Interviewer: The target is a DUF6794 domain-containing protein: MNKFLTPDEIAAVVFSRMNESDLNAVRTDAPTAEDMIRYHHGIGTSIRNEFGLWDAGNPHVKVDAAPNAQGVIDDPMFPDQVSHEILKKVWALVQTKTAA

The starting antibody Fv, with its heavy (HC) and light (LC) chains each numbered sequentially, is: VH: EVQLQESGPSLVKPSQTLSLTCSVTGDSKSSYDVSWIRKFPGNKLEYMGYIELFSYIYYHPSLKSRISITRDTSKNQHYLQLSSVTTEDTATYYCANVSGDYWGEGTLVTVSA VL: DIVLTQSPATLSVTPGDSVSLSCRASQSVYNELHWYQQKSHESPRLLIKYASTRASGIPSRFSGSGSGTDFTLSINSVETEDFGMYFCQQEKDNDVTFGGGTKLEIK

Folding the sequences together gives this model.
């Protein structure tokens, strides 16, 4: 039983919820995909919680990833990095939609 | 360079609605993602809630029946309403961006008969 | 609600001392824990985000460590400007809460 959406599916769901004001905010405040990090604390937290990114049974994450020598967890499958990649996918979807 | 400033009444009577405005100036990066926090007498902080992208709204469970957070992005303003206040709502109210990098100066609101 | 318990409630030190402040969560918050400083008559100031990352402009004498339920803020060689309140905050499960704070005061 696969109860976890893929990062692409999650991005599509998040994008489908955005109204015109949300689209304009992203266009204005995140000129590059990497600038989506500004949303990590708020919307990113909601993504991690709503879509099960903290669930050890989720095959798209690695919640127990080990920290590096500096004490930072930088594994690309750690929930923080997965949610950031999801936000960058949302950014890309925003770029495909013409402002109304 | 981003500045947040709370405004509104400093005295509210019990059972009334507390209404505050947060005005955001400078770099507009934080105009869409504001949170509200209050500090009670005795140095206790409570995260009240926020509004962010795609109109996502979080409210602290203890306030959920009485709180409303809204925004007007054309004015760079965010609004807090807290209904049915009691003296226990006396606190300094802050607005901040959601990531916590920028805070307003805070405004003391006293709820007193 | 996830309860954050900070200890000690008050810590009296002399400038130049190194100190550690504790924050314990009632359940795992992974790395979703942040530290704030608040001096008298000032707004809170973000020090450490995600357990161990210093916020922009924060001096290197501040460091954070821990994950899960046990977190520590360390201040190496306390300066006179560091006295005030220190709060931890978590945001797991959108149930954002603060700890009760630790007051750092001059001995």
């Amino acid at each position: 039983m696969n109860k976890f959406l893929t990062p692409d599916e999650i991005a599509a769901v998040v994008f489908s919820r955005m109204n015109e004001s949300d689209l304009n905010a992203v266009r204005t405040d995140a000129p590059t995909a990497e600038d989506m990090i500004r949303y990590h604390h708020g919307i990113g937290t909601s993504i991690r919680n709503e879509f099960g990114l903290w669930d050890a049974g989720n095959p798209h994450v690695k919640v127990d990833a080990a920290p590096n020598a500096q004490g930072v967890i930088d594994d690309p499958m750690f929930p923080d990095q997965v949610s950031h990649e999801i936000l960058k996918k949302v950014w890309a979807l925003v770029q495909t939609k013409t402002a109304a | 360079e981003v500045q947040l400033q709370e405004s509104g009444p400093s005295l509210v009577k019990p059972s009334q609605t507390l209404s505050l405005t947060c005005s955001v100036t400078g770099d507009s990066k934080s105009s869409y993602d504001v949170s509200w926090i209050r500090k009670f007498p005795g140095n206790k902080l409570e995260y009240m809630g926020y509004i962010e992208l795609f109109s996502y709204i979080y409210y602290h469970p203890s306030l959920k029946s009485r709180i409303s957070i809204t925004r007007d992005t054309s004015k760079n303003q965010h609004y807090l309403q807290l209904s049915s206040v009691t003296t226990e709502d006396t606190a300094t109210y802050y607005c901040a961006n959601v990531s916590g990098d920028y805070w307003g100066e805070g405004t003391l609101v006293t709820v007193s008969a | 609600d996830i309860v954050l318990t900070q200890s000690p409630a008050t810590l009296s030190v002399t400038p130049g001392d190194s100190v550690s402040l504790s924050c314990r969560a009632s359940q795992s918050v992974y790395n979703e824990l942040h530290w704030y400083q608040q001096k008298s008559h000032e707004s809170p100031r973000l020090l450490i985000k995600y357990a161990s990352t210093r916020a922009s402009g924060i001096p290197s004498r501040f460091s954070g460590s821990g994950s899960g339920t046990d977190f520590t803020l360390s201040i190496n060689s306390v300066e006179t400007e560091d006295f005030g309140m220190y709060f931890c905050q978590q945001e797991k499960d959108n149930d954002v809460t603060f700890g009760g704070g630790t007051k750092l005061e001059i001995k």

Designer: All structures and outcomes here come from computation, so they are plausible but untested by experiment.

Interviewer: What does design 1, LC asparagine 31 to glycine, do?

Designer: The starting antibody has no reliable placement on the target, so Asn31 has no known partners. The swap is predicted to make little difference. Placement stays uncertain, and the start remains the incumbent.

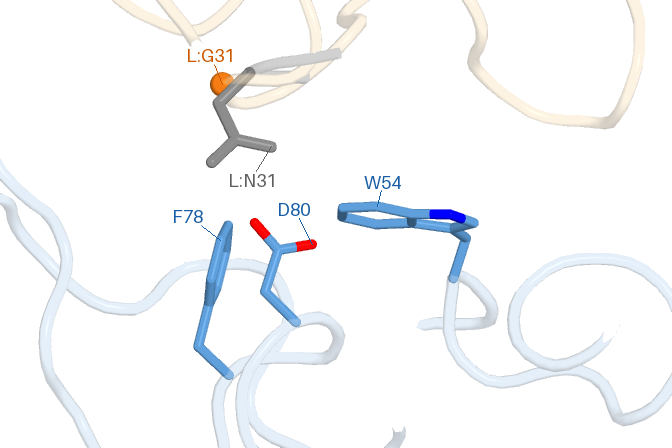
LC asparagine 31 to glycine near target Trp54, Phe78 and Asp80, with the old side chain gray, the new orange and the target blue. Only one of the repeated predictions is pictured each time, with dashes for its possible hydrogen bonds; the discussion ignores those that don't recur across predictions.

Interviewer: Design 2 combines HC lysine 29 to isoleucine with HC glutamate 52 to aspartate.

Designer: Neither has assignable contacts. The pair is predicted to be damaging, though with placement still unresolved I cannot say why.

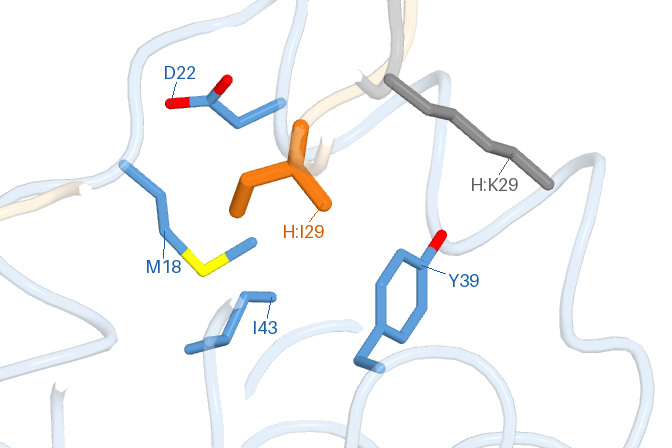
HC lysine 29 to isoleucine, with the old binder overlaid on the new pose, near target Met18, Asp22, Tyr39 and Ile43.

Interviewer: And HC aspartate 33 to asparagine with HC leucine 53 to phenylalanine?

Designer: Their partners are also unknown. This design is predicted to bind worse, and offers no trustworthy interface to interpret.

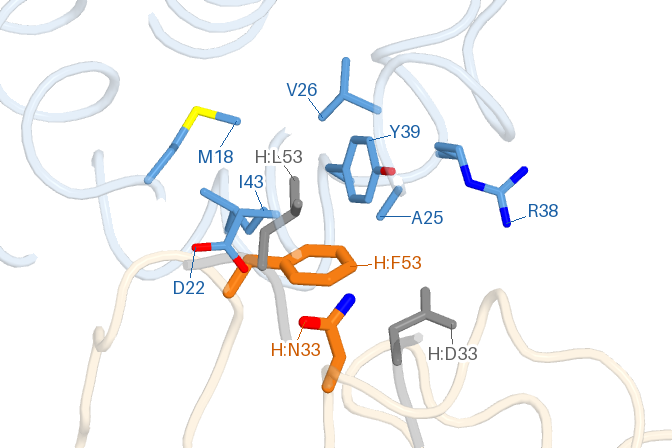
HC aspartate 33 to asparagine and leucine 53 to phenylalanine, near target Asp22, Arg38 and Tyr39.

Interviewer: Design 4 retries HC lysine 29 to isoleucine, now with HC serine 55 to asparagine.

Designer: Again starting without defined contacts, the swaps are predicted to destabilize the complex. Both designs containing Ile29 fall behind, but neither isolates it.

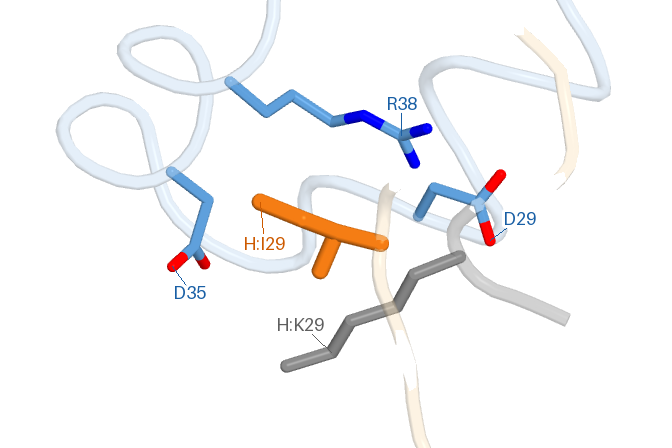
HC lysine 29 to isoleucine near target Asp29, Asp35 and Arg38.

Interviewer: What about LC aspartate 93 to serine?

Designer: Asp93, in CDR-L3, has no established partner. The swap is predicted to be strongly advantageous, making design 5 the incumbent. The antibody now docks in a defined way, with Ser93 just brushing target Thr45 and Asn49. Such light contact suggests the gain comes from removing an ill-suited carboxylate.

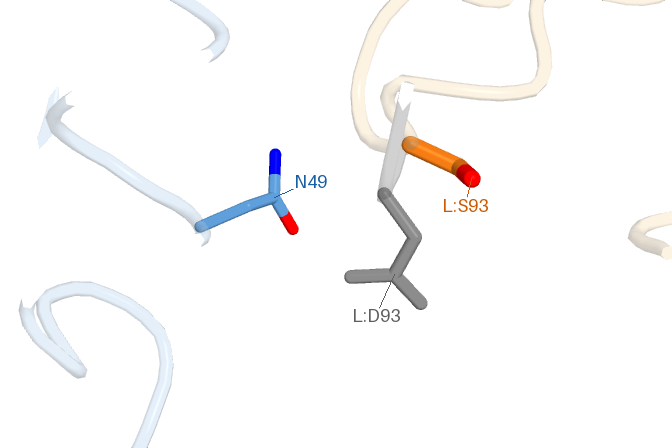
LC aspartate 93 to serine beside target Asn49.

Interviewer: Design 6 makes two CDR-H2 swaps, HC leucine 53 to isoleucine and tyrosine 56 to leucine.

Designer: Leu53 rests against target Ala25 and Tyr39, and Tyr56 against Ile43 and Ser46. Binding is predicted to be worse. Ile53 trades Ala25 for Ile43, while Leu56 keeps only Ile43. Hydrophobicity alone may not replace the original shapes.

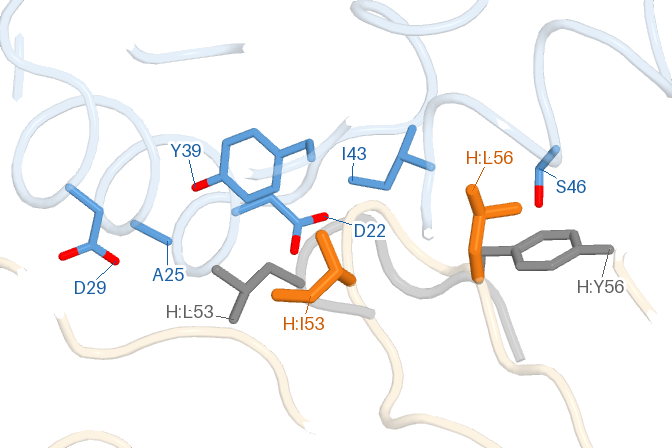
HC leucine 53 to isoleucine and tyrosine 56 to leucine, near target Ala25, Tyr39, Ile43 and Ser46.

Interviewer: How about HC tyrosine 50 to serine plus HC glutamate 52 to phenylalanine?

Designer: Both lie against target Gly42, and Glu52 also meets Ile43, hydrogen-bonding to its backbone. The combination is predicted to be severely damaging. Ser50 loses steady contact, and Phe52 retains only Gly42. A phenyl ring cannot make that hydrogen bond, which may contribute.

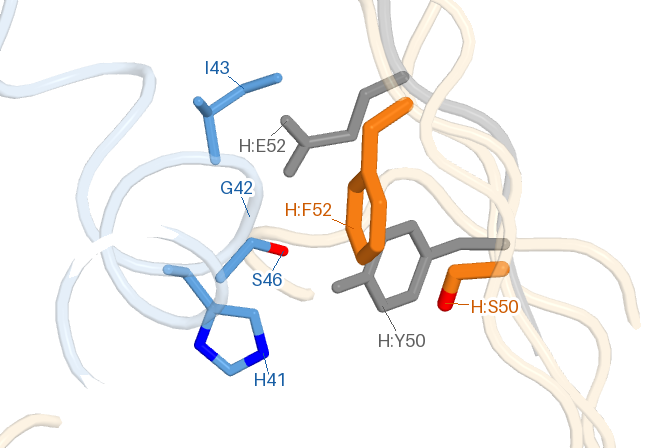
HC tyrosine 50 to serine and glutamate 52 to phenylalanine, near target Gly42 and Ile43.

Interviewer: And HC tyrosine 50 to arginine, alone?

Designer: Replacing the ring against target Gly42 is predicted to be tolerated, without displacing the incumbent. Arg50 and HC Glu52 both hydrogen-bond to target Ser46, perhaps compensating for the lost packing.

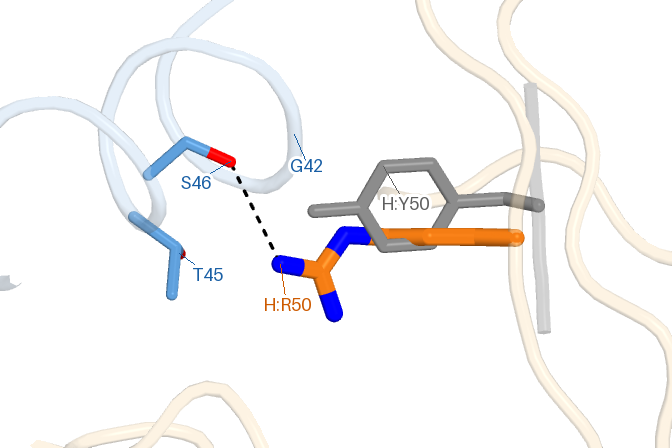
HC tyrosine 50 to arginine near target Gly42, Thr45 and Ser46.

Interviewer: Design 9 is HC leucine 53 to arginine.

Designer: Leu53 touches target Ala25 and Tyr39. The swap is predicted to destabilize the complex. Arg53 gains a salt bridge to target Asp22 and hydrogen bonds to Ser21, but HC Val98 leaves target His41, and LC Asn31 leaves Ile73 and Phe78. Accommodating the long side chain may shift the whole antibody.

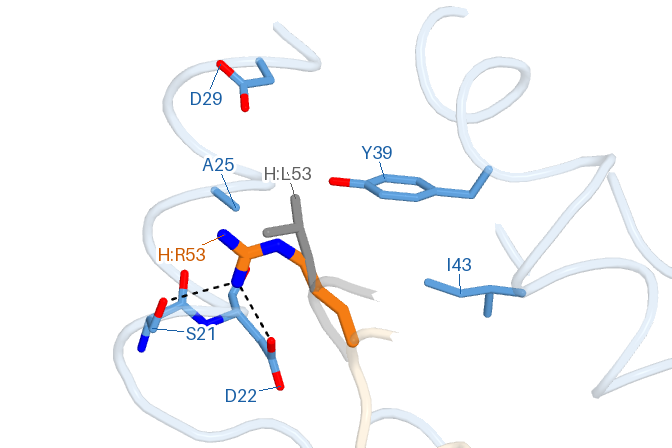
HC leucine 53 to arginine near target Ser21, Asp22, Ala25 and Tyr39.

Interviewer: What happens with HC serine 55 to aspartate and LC asparagine 31 to aspartate?

Designer: Ser55 grazes target Asn19 and Asp22, while Asn31 lies on Ile73 and Phe78. This design is predicted to bind far worse, and its docking becomes uncertain. Repulsion from target Asp22 or Asp80, near the new charges, is a plausible cause.

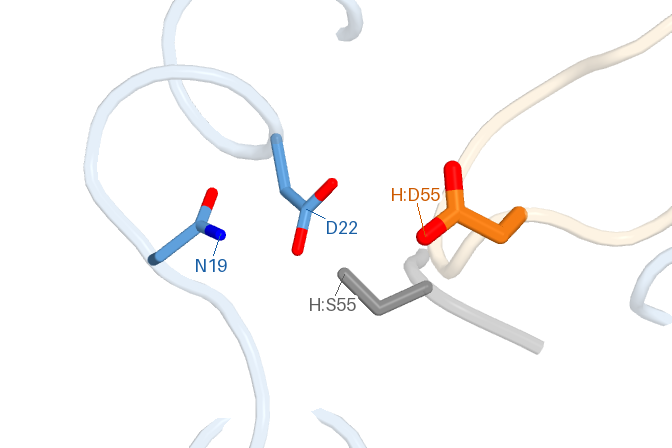
HC serine 55 to aspartate beside target Asn19 and Asp22.

Interviewer: Design 11 has HC serine 30 to arginine and LC asparagine 31 to arginine.

Designer: Ser30 only skims target Asp29, and Asn31 sits on Ile73 and Phe78. Together the swaps are predicted to stabilize the complex, giving a new incumbent. Arg30 forms a salt bridge with target Asp35, while Arg31 keeps Ile73 and hydrogen-bonds to the Gly71 backbone. Long, positive side chains may suit these acidic surroundings, though either could carry the gain.

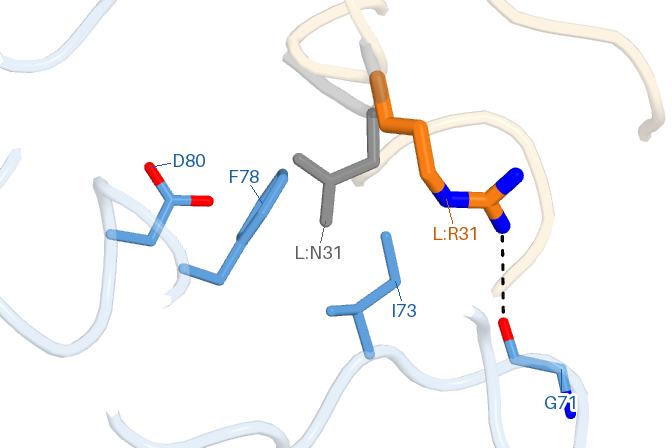
LC asparagine 31 to arginine near target Gly71, Ile73, Phe78 and Asp80.

Interviewer: What of HC phenylalanine 54 to methionine with LC serine 93 to glycine?

Designer: Phe54's backbone hydrogen-bonds to target Asp22, and Ser93 lightly meets Thr45 and Asn49. The pair is predicted to be very damaging. Met54 keeps that bond and contacts Arg17 and Ile43, while Gly93 brushes only Thr45. Elsewhere, LC Tyr30 and HC Ser31 lose hydrogen bonds. Either added flexibility or the missing ring could be responsible.

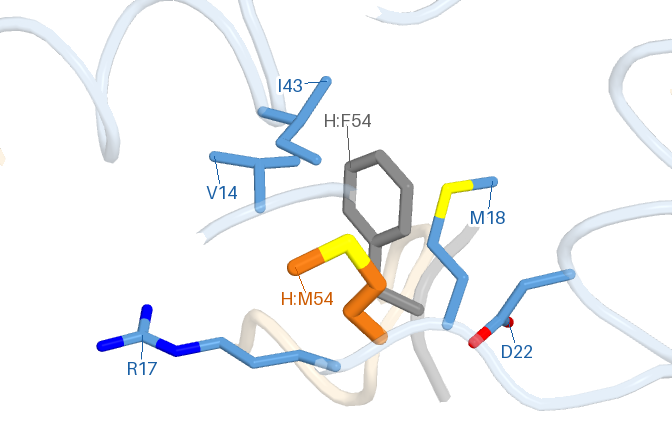
HC phenylalanine 54 to methionine near target Arg17, Asp22 and Ile43.

Interviewer: Design 13 changes LC tyrosine 30 to asparagine and LC tyrosine 50 to leucine.

Designer: Tyr30 covers target Trp54 and Val63 and hydrogen-bonds to the Trp54 backbone. Tyr50 hydrogen-bonds to target His40. Much worse binding is predicted. Asn30 retains only packing on Trp54, and Leu50 scarcely reaches His41. Both hydrogen bonds vanish, suggesting that tyrosine's reach and hydroxyl matter at one or both sites.

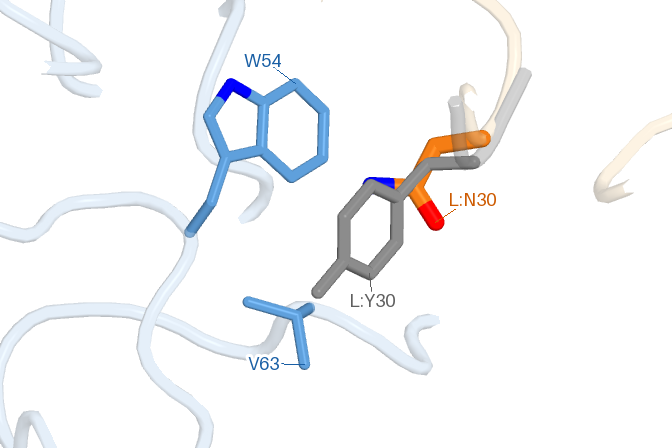
LC tyrosine 30 to asparagine beside target Trp54 and Val63.

Interviewer: And LC serine 93 to arginine?

Designer: Ser93 has just its glancing contact with target Thr45 and Asn49. Arginine is predicted to destabilize the complex greatly, leaving no dependable placement. Since aspartate also fares poorly, this spot probably disfavors bulk or charge of either sign.

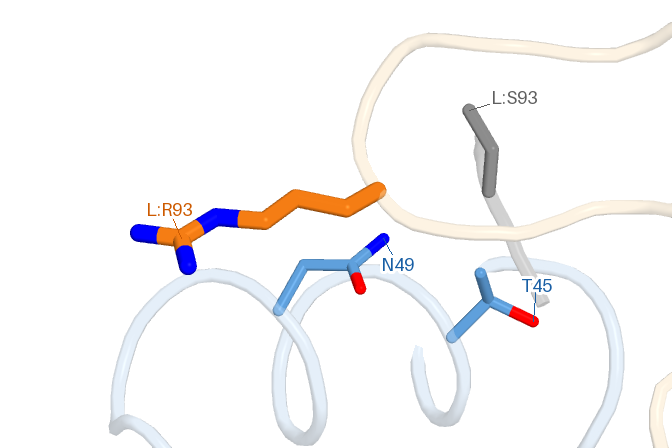
LC serine 93 to arginine beside target Thr45 and Asn49.

Interviewer: Design 15 pairs LC tyrosine 30 to aspartate with LC asparagine 94 to aspartate.

Designer: Tyr30 engages target Trp54 and Val63, while Asn94 hydrogen-bonds to Ser46's side chain and backbone. These swaps are predicted to be highly damaging, and the docking is again unresolved. Losing the ring, losing an amide donor or adding two negative charges could each explain it.

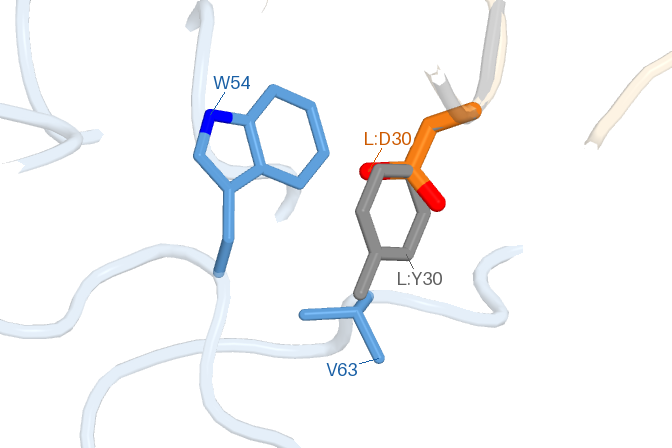
LC tyrosine 30 to aspartate, overlaid on the earlier pose, beside target Trp54 and Val63.

Interviewer: How do HC serine 31 to lysine and HC leucine 53 to glycine fare?

Designer: Ser31 hydrogen-bonds to target Asp29 and, through its backbone, Arg38. Leu53 now nestles among target Asp22, Val26, Tyr39 and Ile43. The design is predicted to bind better and becomes the incumbent. Both new residues make only faint contact, but HC Phe54 gains packing on Val26 and Tyr39. Glycine may make room for that ring, although Lys31's share is unknown.

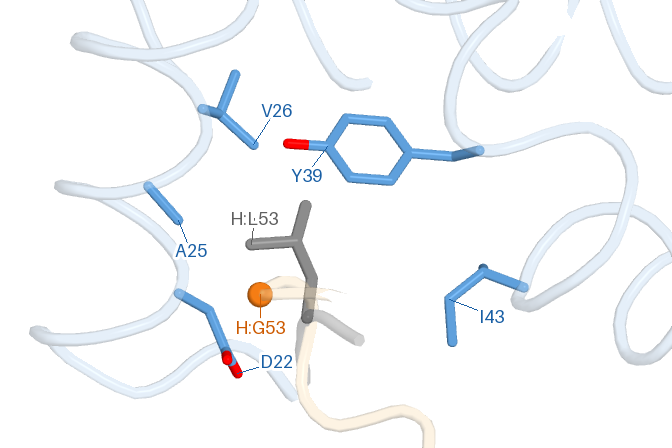
HC leucine 53 to glycine near target Asp22, Val26, Tyr39 and Ile43.

Interviewer: What about HC glutamate 52 to aspartate by itself?

Designer: Glu52 lies along target Tyr39 and Gly42 and hydrogen-bonds to the Ile43 backbone. Shortening it is predicted to be sharply destabilizing. Asp52 keeps the bond but packs on Ile43 instead, and LC Arg31 loses target Pro67 and Phe78. The shorter reach may pull the antibody out of alignment.

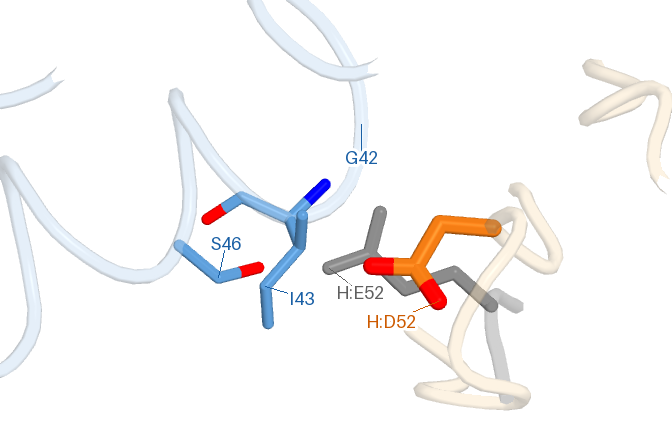
HC glutamate 52 to aspartate, with the old binder overlaid on the new pose, near target Gly42, Ile43 and Ser46.

Interviewer: And LC tyrosine 50 to histidine?

Designer: Tyr50 supplies the hydrogen bond to target His40. This design is predicted to bind much worse. His50 merely grazes His40 and Asp80, probably because it is too short to make that bond.

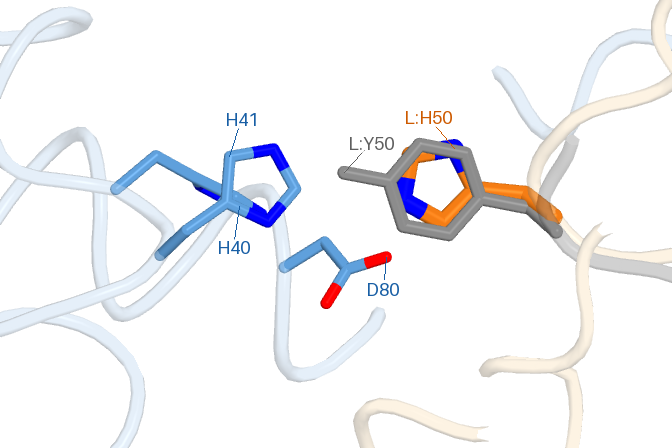
LC tyrosine 50 to histidine near target His40, His41 and Asp80.

Interviewer: Which design comes out best?

Designer: Design 16, predicted to bind far better than the start, with a well-defined modelled interface. It carries HC Arg30, Lys31 and Gly53, plus LC Arg31 and Ser93: VH: EVQLQESGPSLVKPSQTLSLTCSVTGDSKRKYDVSWIRKFPGNKLEYMGYIEGFSYIYYHPSLKSRISITRDTSKNQHYLQLSSVTTEDTATYYCANVSGDYWGEGTLVTVSA VL: DIVLTQSPATLSVTPGDSVSLSCRASQSVYRELHWYQQKSHESPRLLIKYASTRASGIPSRFSGSGSGTDFTLSINSVETEDFGMYFCQQEKSNDVTFGGGTKLEIK

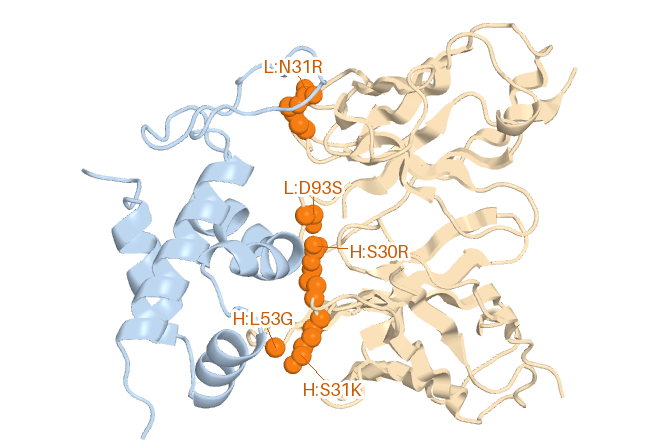
The final complex, with the target pale blue, the binder pale orange and side chains differing from the start as orange spheres.

Interviewer: So what does this target want?

Designer: The predictions favor an aromatic HC Phe54 in the hydrophobic patch of target Val14, Met18, Val26, Tyr39 and Ile43, apparently helped by a tiny neighbor at HC 53. They favor glutamate's length at HC 52, tyrosine's reach at LC 50 and a small, neutral serine at LC 93. Less directly, they support LC Tyr30 against target Trp54 and a long LC Arg31 across Pro67, Ile73 and Phe78. HC Asp33 pairs with target Arg38, while HC Ser55 and LC Asn94 hydrogen-bond to target Asp22 and Ser46, respectively.

They disfavor shortening HC Glu52 or the LC tyrosines, placing arginine at HC 53 or LC 93, and adding aspartates at the interface, especially near the target's own acidic residues.